# Mutating a minibinder against a Galactobacter valiniphilus ATPase

The starting design is an 81-residue minibinder that lays one of its strands along a strand of the target, an ATPase from Galactobacter valiniphilus (possibly just one domain of it). All structures and binding outcomes here come from computation, and none has been measured.

Target sequence: MVHRVIVSVPPEAADRVLTARIGEWWPLEGHGVFGVGASVGFRAGAIVETSPSGEESVWGTVMDHVPGRWLEATWHPGGAPAGATRLSVRLASVPVATADGMVEGTEVRLEHSGWERRDDAPEARADYERGWPGVLERFALFAARSA

Starting binder: MEIELKATAKRLDEDIVKALVTLDDGGRLTMFFTKNGVNAVLENFDDVDYYTELPPLIAKRLKEEMKKHGDKFSFTMKVER

Folding the sequences together gives this model.
């Protein structure tokens, strides 16, 4: 499945919001393993949620990341690395309107693939198809506030 | 080709207006408009080149409508594909 977001910041800034600042916008209460009170971040080549008591859950492993251009990671929140799906994020510079004219913005293209690796693929895919828009709205909203 | 869109906007706080936009072709945008720019989540677009131009056009019209209305409003507009 593919999701697209346009944000009013250059690609390297959009990448930082998406990755370095993920913990400031990701809706953990509805889209986390530990949920309320936890934190999430990129650490040592992984995406890690940490509970208030310090328990960790790895959501995925970063396979490749070129800041401002693309991110590739395995994706298995709440599950094991065996049967992980894959996230592929691409960032491209695009013009975006502001109150004062045109600025450099970013098209973020998120592709979620590798569903054949999961035993529950139809149900899991449907859940993410419903869930990604709300997560990405939080990203888009936070990016708008941080510009 | 000319497409009609409908937008429903709601002020979320003093800084941000959220707009839900539906096009006659089934395309959808969720937009967040601030004085610093516009961000959009896009759904059901087959022609990807078209969607990079659409948010700026909607944002321009949204800015005009915000001057006329309170915390909630709607509008329609026509755009070229």
């Amino acid at each position: 499945m593919v999701h697209r977001v346009i944000v009013s910041v250059p690609p390297e800034a959009a990448d930082r919001v998406l990755t370095a600042r993920i913990g400031e916008w990701w809706p953990l209460e509805g889209h986390g393993v530990f949920g309320v009170g936890a934190s999430v971040g990129f650490r040592a080549g992984a995406i890690v949620e940490t509970s208030p008591s310090g328990e960790e859950s790895v959501w995925g492993t970063v396979m490749d990341h070129v800041p401002g251009r693309w991110l590739e990671a395995t994706w298995h929140p709440g599950g094991a690395p065996a049967g992980a799906t894959r996230l592929s994020v691409r960032l491209a510079s695009v013009p975006v309107a502001t109150a004062d004219g045109m600025v450099e913005g970013t098209e973020v293209r998120l592709e979620h693939s590798g569903w054949e690796r999961r035993d529950d693929a139809p149900e899991a895919r449907a859940d993410y198809e419903r869930g990604w828009p709300g997560v990405l709205e939080r990203f888009a909203l936070f990016a708008a506030r941080s510009a | 080709m000319e497409i009609e869109l409908k937008a429903t906007a709601k002020r979320l706080d003093e800084d941000i207006v959220k707009a839900l936009v539906t096009l006659d072709d089934g395309g959808r945008l969720t937009m967040f408009f601030t004085k610093n720019g516009v961000n959009a989540v896009l759904e059901n677009f087959d022609d990807v080149d078209y969607y990079t131009e659409l948010p700026p056009l909607i944002a321009k019209r949204l800015k005009e409508e915000m001057k006329k209305h309170g915390d909630k409003f709607s509008f329609t507009m026509k755009v070229e594909r």

In binder strand 4, Ala40 and Leu42 pair through their backbones with the target's Ile6 and Arg4. The face of the binder's sheet covers a target helix, with Phe32 against its Glu137, Ala140 and Leu141, while Lys18 and Asp13 form salt bridges to that helix's Glu137 and Arg145. Binder helix 1 lies over the target's Arg4, Ile6 and Ala97.

Each design is compared with the best so far, which I call the reference.

## Strand 4, helix 1 and their neighbors

My guess from the model is that Asn39Met weakens binding. In strand 4, Asn39 hydrogen-bonds to the target's Ser8 and the backbone of its Ala140. Methionine packs in the same place and reaches the target's Ala143, but loses those bonds, and binder Val38 loses its own bond to Ser8. The site probably needs a polar amide more than extra bulk.

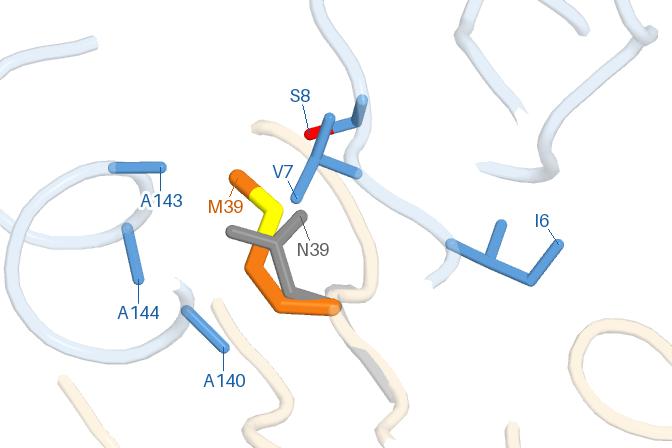
Asn39Met near the target's Val7, Ser8, Ala140, Ala143 and Ala144, with the old side chain gray, the new one orange and target residues blue. Dashes in these pictures mark polar contacts in a single prediction; a bond that most other predictions lack is treated as absent in the text.

Honestly, the mutant with Ile16Gln, Asn39Lys, Val48Ile and Thr52Arg looks like a big step backward in predicted binding. The pose shifts. Lys39 loses the asparagine's hydrogen bonds, Gln16 gives up packing on the target's Leu141, and binder Lys18 loses its salt bridge. New contacts, including Arg52 bonding to the backbone of the target's Pro95, apparently cannot compensate. No single mutation can be blamed.

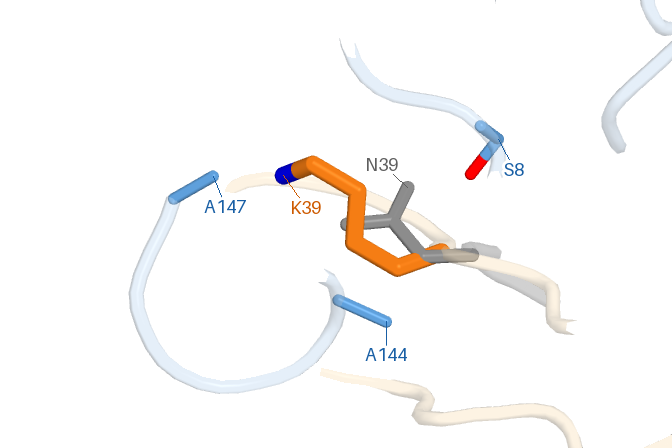
Asn39Lys near the target's Ser8, Ala144 and Ala147, with the old binder laid onto the new pose.

With Thr34Ser in strand 3 and Val48Ile in helix 1, the binder is predicted to hold the target more firmly. The contacts explain little: position 34 only grazes the target's Ala144 either way, and Ile48 touches the target's Arg4 less than valine did. Binder Ile16 does gain packing on Ala144. This becomes the reference, carrying both mutations.

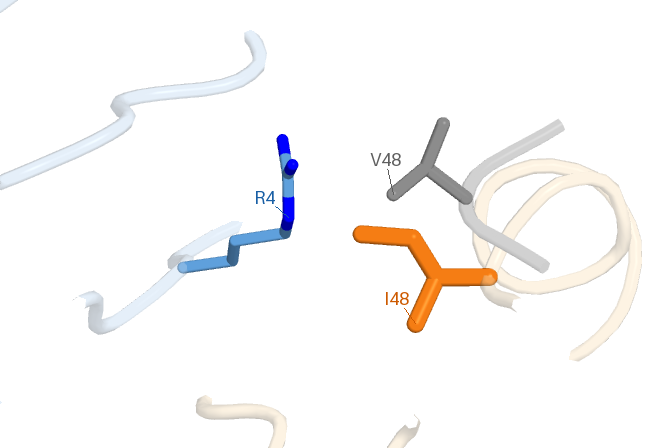
Val48Ile beside the target's Arg4.

The variant with Phe32Asp, Lys35Met, Glu43Ile and Tyr51Arg looks like a far worse binder than the reference in the prediction. It has no reliable pose, so only the old contacts can guide us. Asp32 would replace a packed ring with a negative charge near the target's Glu137, and Arg51 would bring a positive charge near the target's Arg4. Either could hurt, but neither is tested alone.

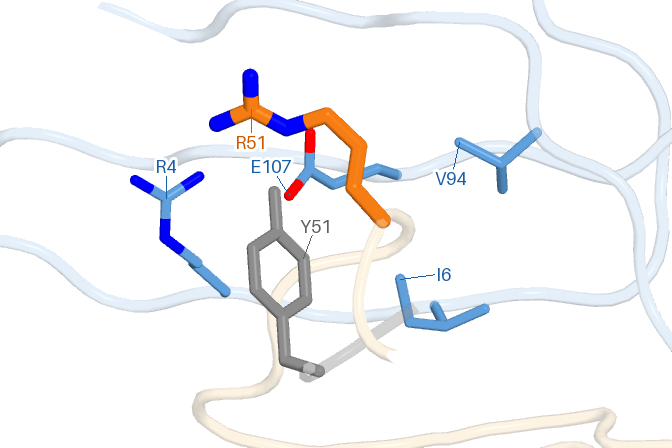
Tyr51Arg near the target's Arg4, Ile6, Val94 and Glu107, with the variant laid onto the earlier design's pose.

Binding is modelled next for Tyr51Phe, which helps it. In helix 1, the tyrosine hydrogen-bonds to the target's Arg4 and Glu107. Phenylalanine drops those bonds and keeps the packing on the target's Ile6, while binder Ile48 gains contact with Glu107. Perhaps the hydroxyl's bonds never repaid the cost of taking it out of water. Phe51 joins the reference.

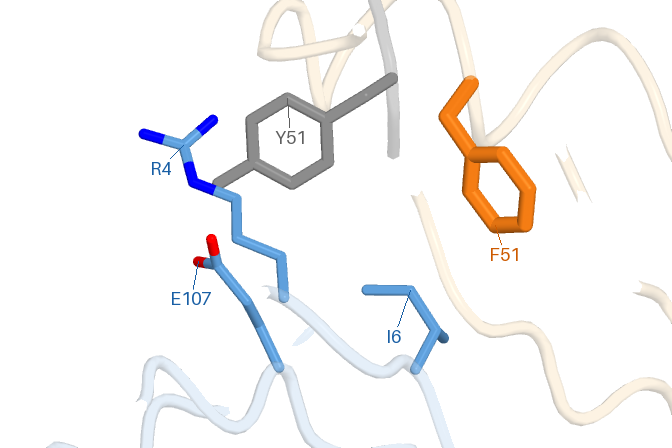
Tyr51Phe beside the target's Arg4, Ile6 and Glu107.

Strand 4 is changed by Val38Thr and Leu42Asp, and the predicted result is impaired binding. Thr38 adds hydrogen bonds to the target's Ala97. Asp42 makes a salt bridge with the target's Arg4 but abandons the leucine's packing on Ile6, and binder Glu43 ends up near the like-charged target Glu137. Lost nonpolar cover and repulsion may outweigh the new polar contacts.

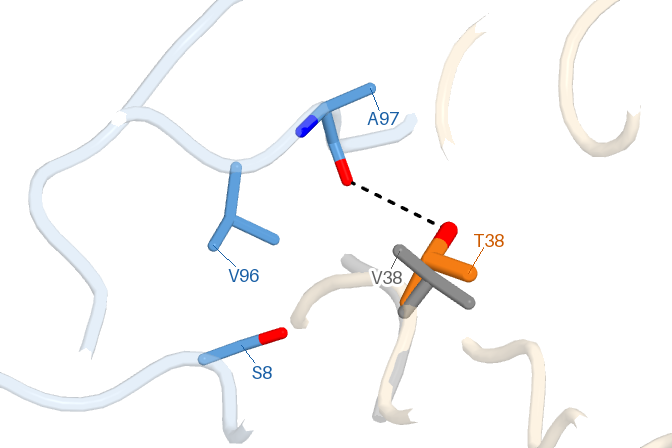
Val38Thr near the target's Ser8, Val96 and Ala97.

## The binder's sheet and the loop at position 36

Going by the model, my guess is that Thr30Val with Asn36Gly weakens binding. In strand 3, Val30 packs on the target's Glu137 as threonine did, but has no hydroxyl to offer that charge. In the loop, Gly36 loses the asparagine's packing on the target's Ala147. This pair alone cannot tell us which change matters.

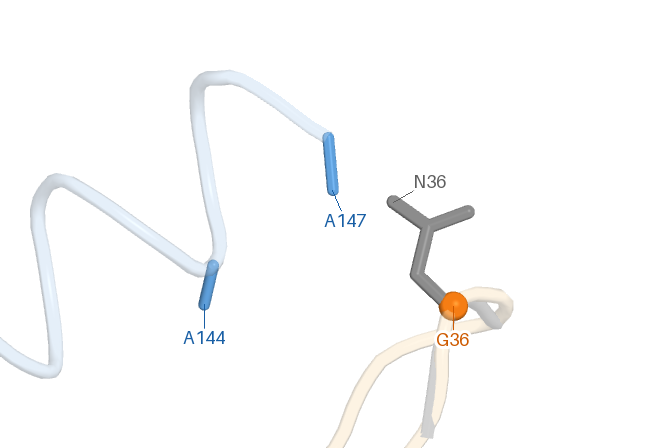
Asn36Gly near the target's Ala144 and Ala147.

Honestly, the mutant with Met1Gly, Asn36Gly, Thr52Ile and Pro55Ser looks like an improvement in predicted binding. Positions 1 and 55 make no lasting target contact, and Gly36 only brushes the target. In helix 1, Ile52 packs on the target's Pro95, which threonine hardly reached, and Ile48 gains packing on the target's Ile6. Closer helix packing may contribute, though no mutation is isolated. All four enter the reference. Since Gly36 is tolerated here, Val30 becomes the likelier suspect in the previous design.

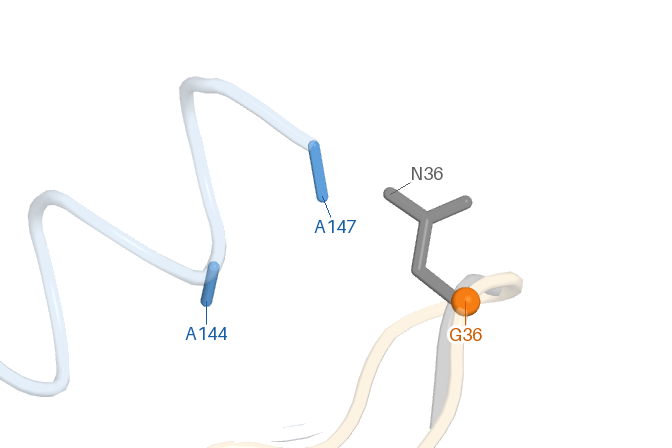
Asn36Gly beside the target's Ala144 and Ala147.

With Leu12Pro, the binder is expected to hold the target less firmly. Leu12, in strand 1, makes only glancing contact with the target's Leu141 and Arg145, and proline loses even that. Binder Val38 also loses its bond to the target's Ser8, though Gly36 picks one up. Proline has no backbone NH, so I suspect it disturbs the strand.

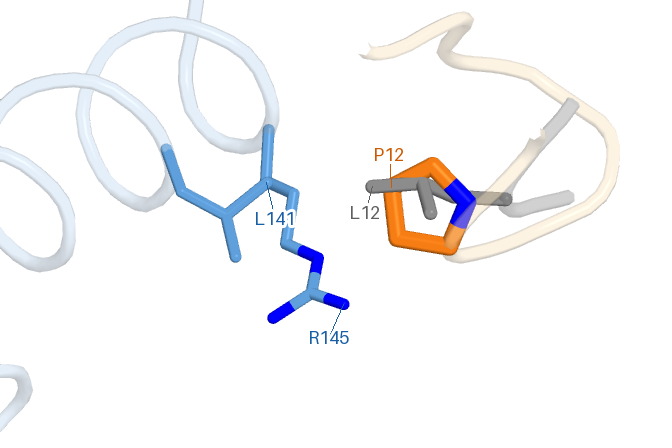
Leu12Pro near the target's Leu141 and Arg145.

## Helix 1, strand 2 and the loops

In the model, the Ile48Val variant looks like neither a better nor a worse binder than the reference. Valine keeps the contact with the target's Glu107 and loses the one with Ile6. The extra carbon seems dispensable in this background, which cautions against crediting Ile48 alone for the earlier gain. The reference keeps isoleucine.

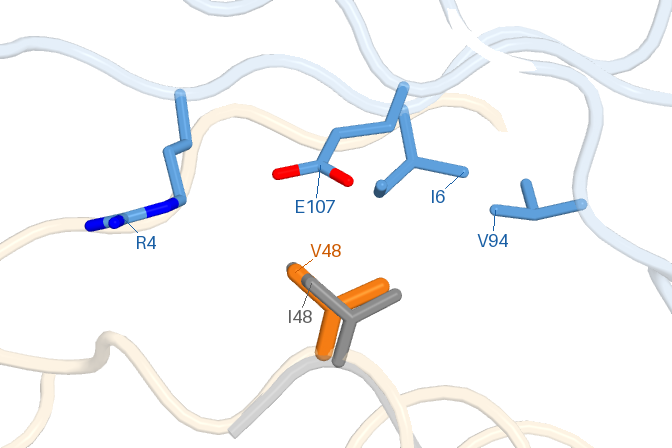
Ile48Val near the target's Arg4, Ile6, Val94 and Glu107.

Binding is computed for Ile16Lys with Asp46Ala, and the pair hurts it. In strand 2, Ile16 packs on the target's Ala144 and Arg145. Lysine makes no stable contact, and binder Asp13 loses its salt bridge to Arg145. Loop position 46 scarcely meets the target's Arg4 either way, so I suspect the lysine, which puts a positive charge near an arginine.

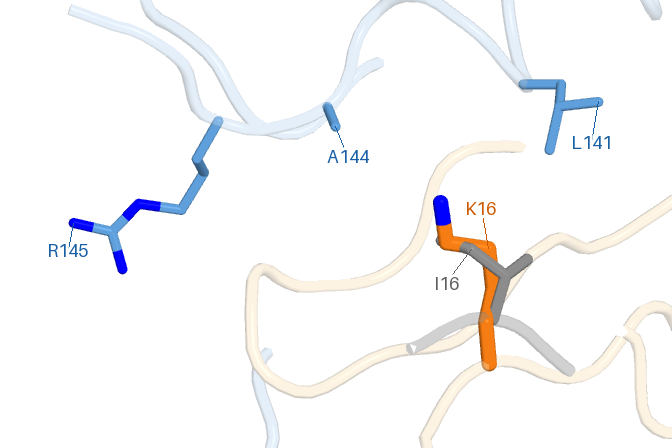
Ile16Lys near the target's Leu141, Ala144 and Arg145.

Helix 1 is changed by Ile52Phe, with no net effect on predicted binding. The ring trades the target's Pro95 for its Ile6, Val94 and Val96. Meanwhile binder Leu42 comes off Ile6 and Pro56 comes off the target's Ala97. The larger side chain seems to gain packing at its neighbors' expense.

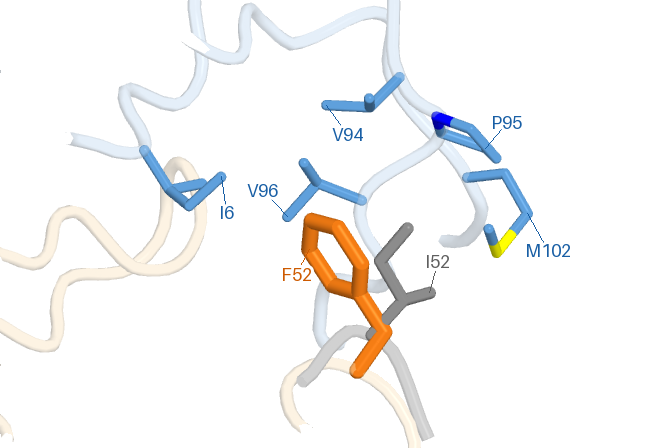
Ile52Phe among the target's Ile6, Val94, Pro95, Val96 and Met102.

My guess from the prediction is that Gly36Ser leaves binding unchanged. Both loop residues skim the target's Ser8, Thr98 and Val103, and serine adds only a faint touch on Ala147. Glycine's special flexibility does not appear necessary here.

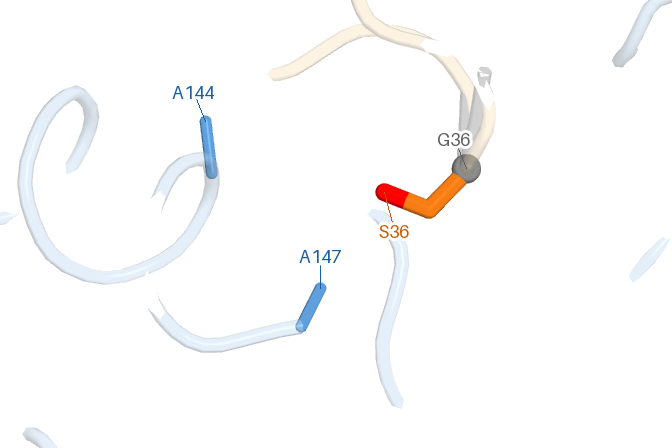
Gly36Ser near the target's Ala144 and Ala147.

Honestly, the mutant with Asp15Lys and Ile52Thr looks like a wash in modelled binding. The charge reversal falls in a loop with no persistent target contact. Thr52 still packs on the target's Pro95, and binder Ile48 reaches the target's Val94. Threonine is branched like isoleucine and seems an adequate substitute, so Ile52 alone is unlikely to explain the gain it arrived with.

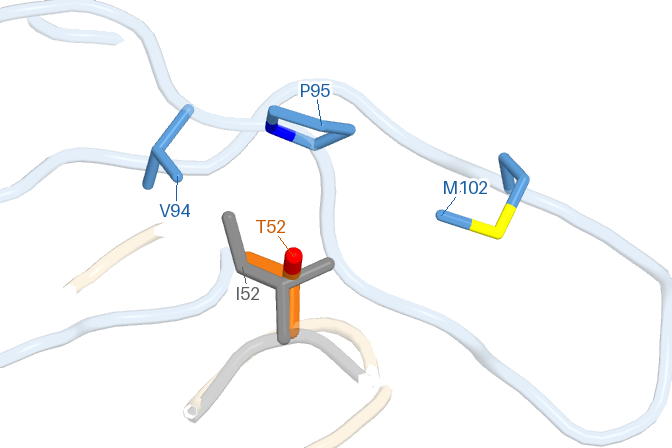
Ile52Thr near the target's Val94, Pro95 and Met102.

With Ile52Thr and Pro56Ala, the binder is predicted to hold the target about as firmly. Thr52 hydrogen-bonds to the backbone of the target's Pro95 and packs on its Met102, while Ala56 keeps little of the proline's contact with the target's Ala97. Binder Asn39 loses its bond to the target's Ala140 but gains packing on Ala143. These small trades may cancel.

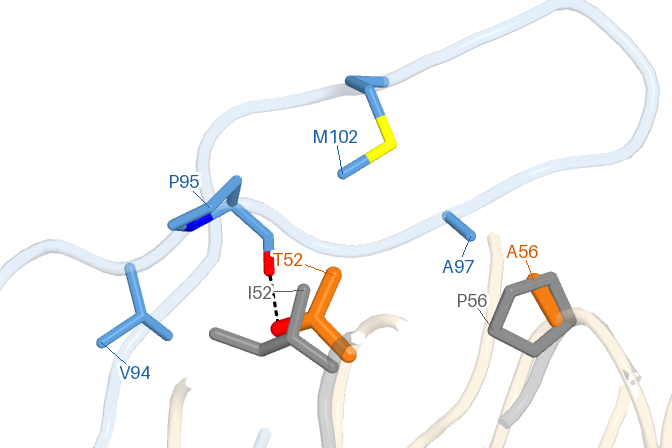
Ile52Thr and Pro56Ala near the target's Val94, Pro95, Ala97 and Met102.

## Around the target's Glu137 and Pro95

The Thr30Ser variant looks about as good a binder as the reference in the model. Serine keeps the packing on the target's Glu137 and hydrogen-bonds to it. Threonine's methyl therefore seems optional, while the earlier design containing Val30 hints that the hydroxyl is useful.

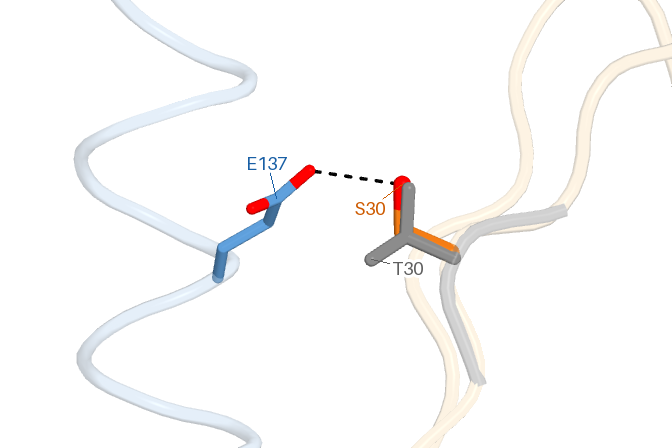
Thr30Ser beside the target's Glu137.

Binding is modelled for Leu12Met, Lys18Arg, Phe32Tyr and Asp46Glu together, which neither helps nor hurts it. Arg18 preserves the salt bridge to the target's Glu137, and Tyr32 keeps the ring's packing while adding a hydrogen bond to that glutamate. Met12 packs on the target's Leu141, and Glu46 on its Arg4. These conservative swaps retain the existing chemistry, and their extra contacts bring no evident benefit.

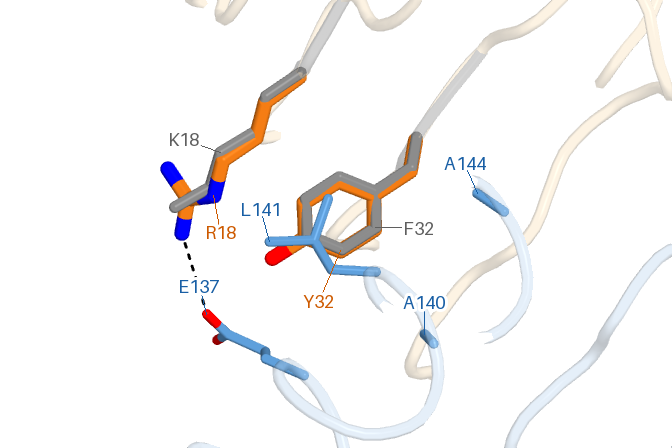
Phe32Tyr and Lys18Arg near the target's Glu137, Ala140, Leu141 and Ala144.

The binder is changed by Phe32Leu and Asp46Glu, and predicted binding stays about level. Leu32 loses contact with the target's Glu137 but still covers its Ala140 and Leu141, while Glu46 again rests on the target's Arg4. Position 32 probably needs nonpolar bulk more than an aromatic ring as such.

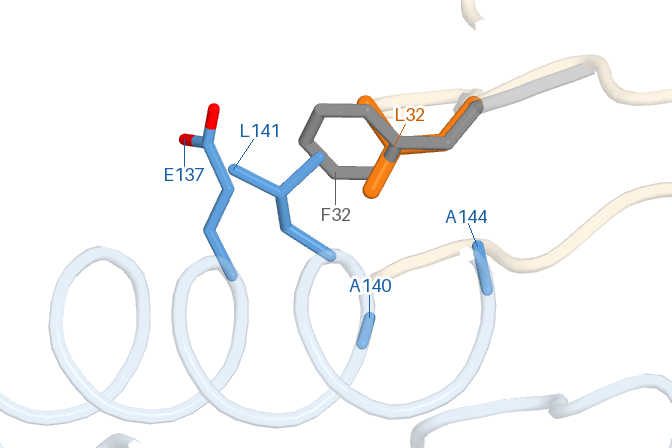
Phe32Leu near the target's Glu137, Ala140, Leu141 and Ala144.

My guess, based on the model, is that Asp24Ser, Asp49Pro, Ile52Thr and Pro56Ala together leave binding essentially unchanged. Loop position 24 and helix position 49 stay clear of the target. Thr52 again bonds to the backbone of the target's Pro95, and Ala56 again eases off its Ala97, much as when that pair was tried alone.

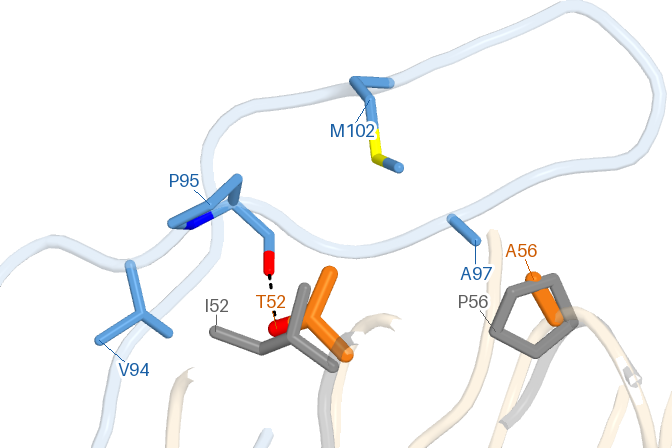
Ile52Thr and Pro56Ala beside the target's Val94, Pro95, Ala97 and Met102.

## The whole interface

The best design carries Met1Gly, Thr34Ser, Asn36Gly, Val48Ile, Tyr51Phe, Thr52Ile and Pro55Ser. It is predicted to bind far better than the start, with a confidently modelled interface. Only Tyr51Phe shows its benefit in isolation.

Final binder: GEIELKATAKRLDEDIVKALVTLDDGGRLTMFFSKGGVNAVLENFDDIDYFIELSPLIAKRLKEEMKKHGDKFSFTMKVER

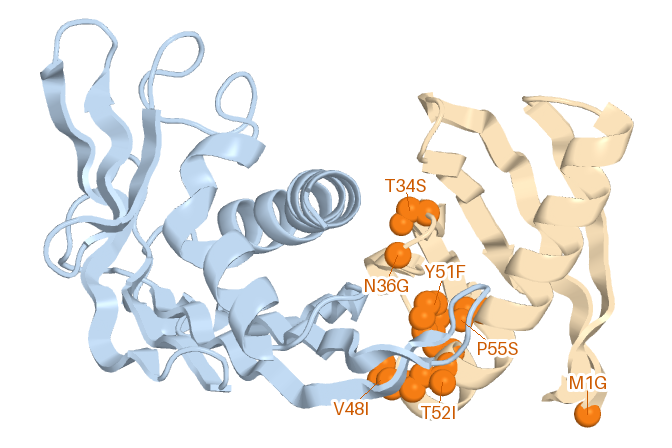
The final complex, with the target pale blue, the binder pale orange and side chains that differ from the start as orange spheres.

The predictions favor a binder that keeps strand 4 paired with the target's Arg4 and Ile6, with Asn39 hydrogen-bonding to the target's Ser8 and Ala140. They favor nonpolar cover for the target's Ile6, supplied by Leu42 and Phe51 beside isoleucine or valine at 48. Binder position 52 is permissive, accepting isoleucine, threonine or phenylalanine.

Against the target helix, the favored binder has Ile16 and a large, mostly nonpolar residue at 32 (phenylalanine, tyrosine or leucine). Lysine or arginine at 18 and threonine or serine at 30 face the target's Glu137, and Asp13 pairs with its Arg145.

The predictions argue against replacing Asn39 with a long side chain or putting proline at binder position 12. They also discourage charges at the packed positions 16, 32, 42 and 51, although those were tried only alongside other mutations. An added hydrogen bond or salt bridge is not enough to expect tighter binding here, especially when it costs nonpolar packing.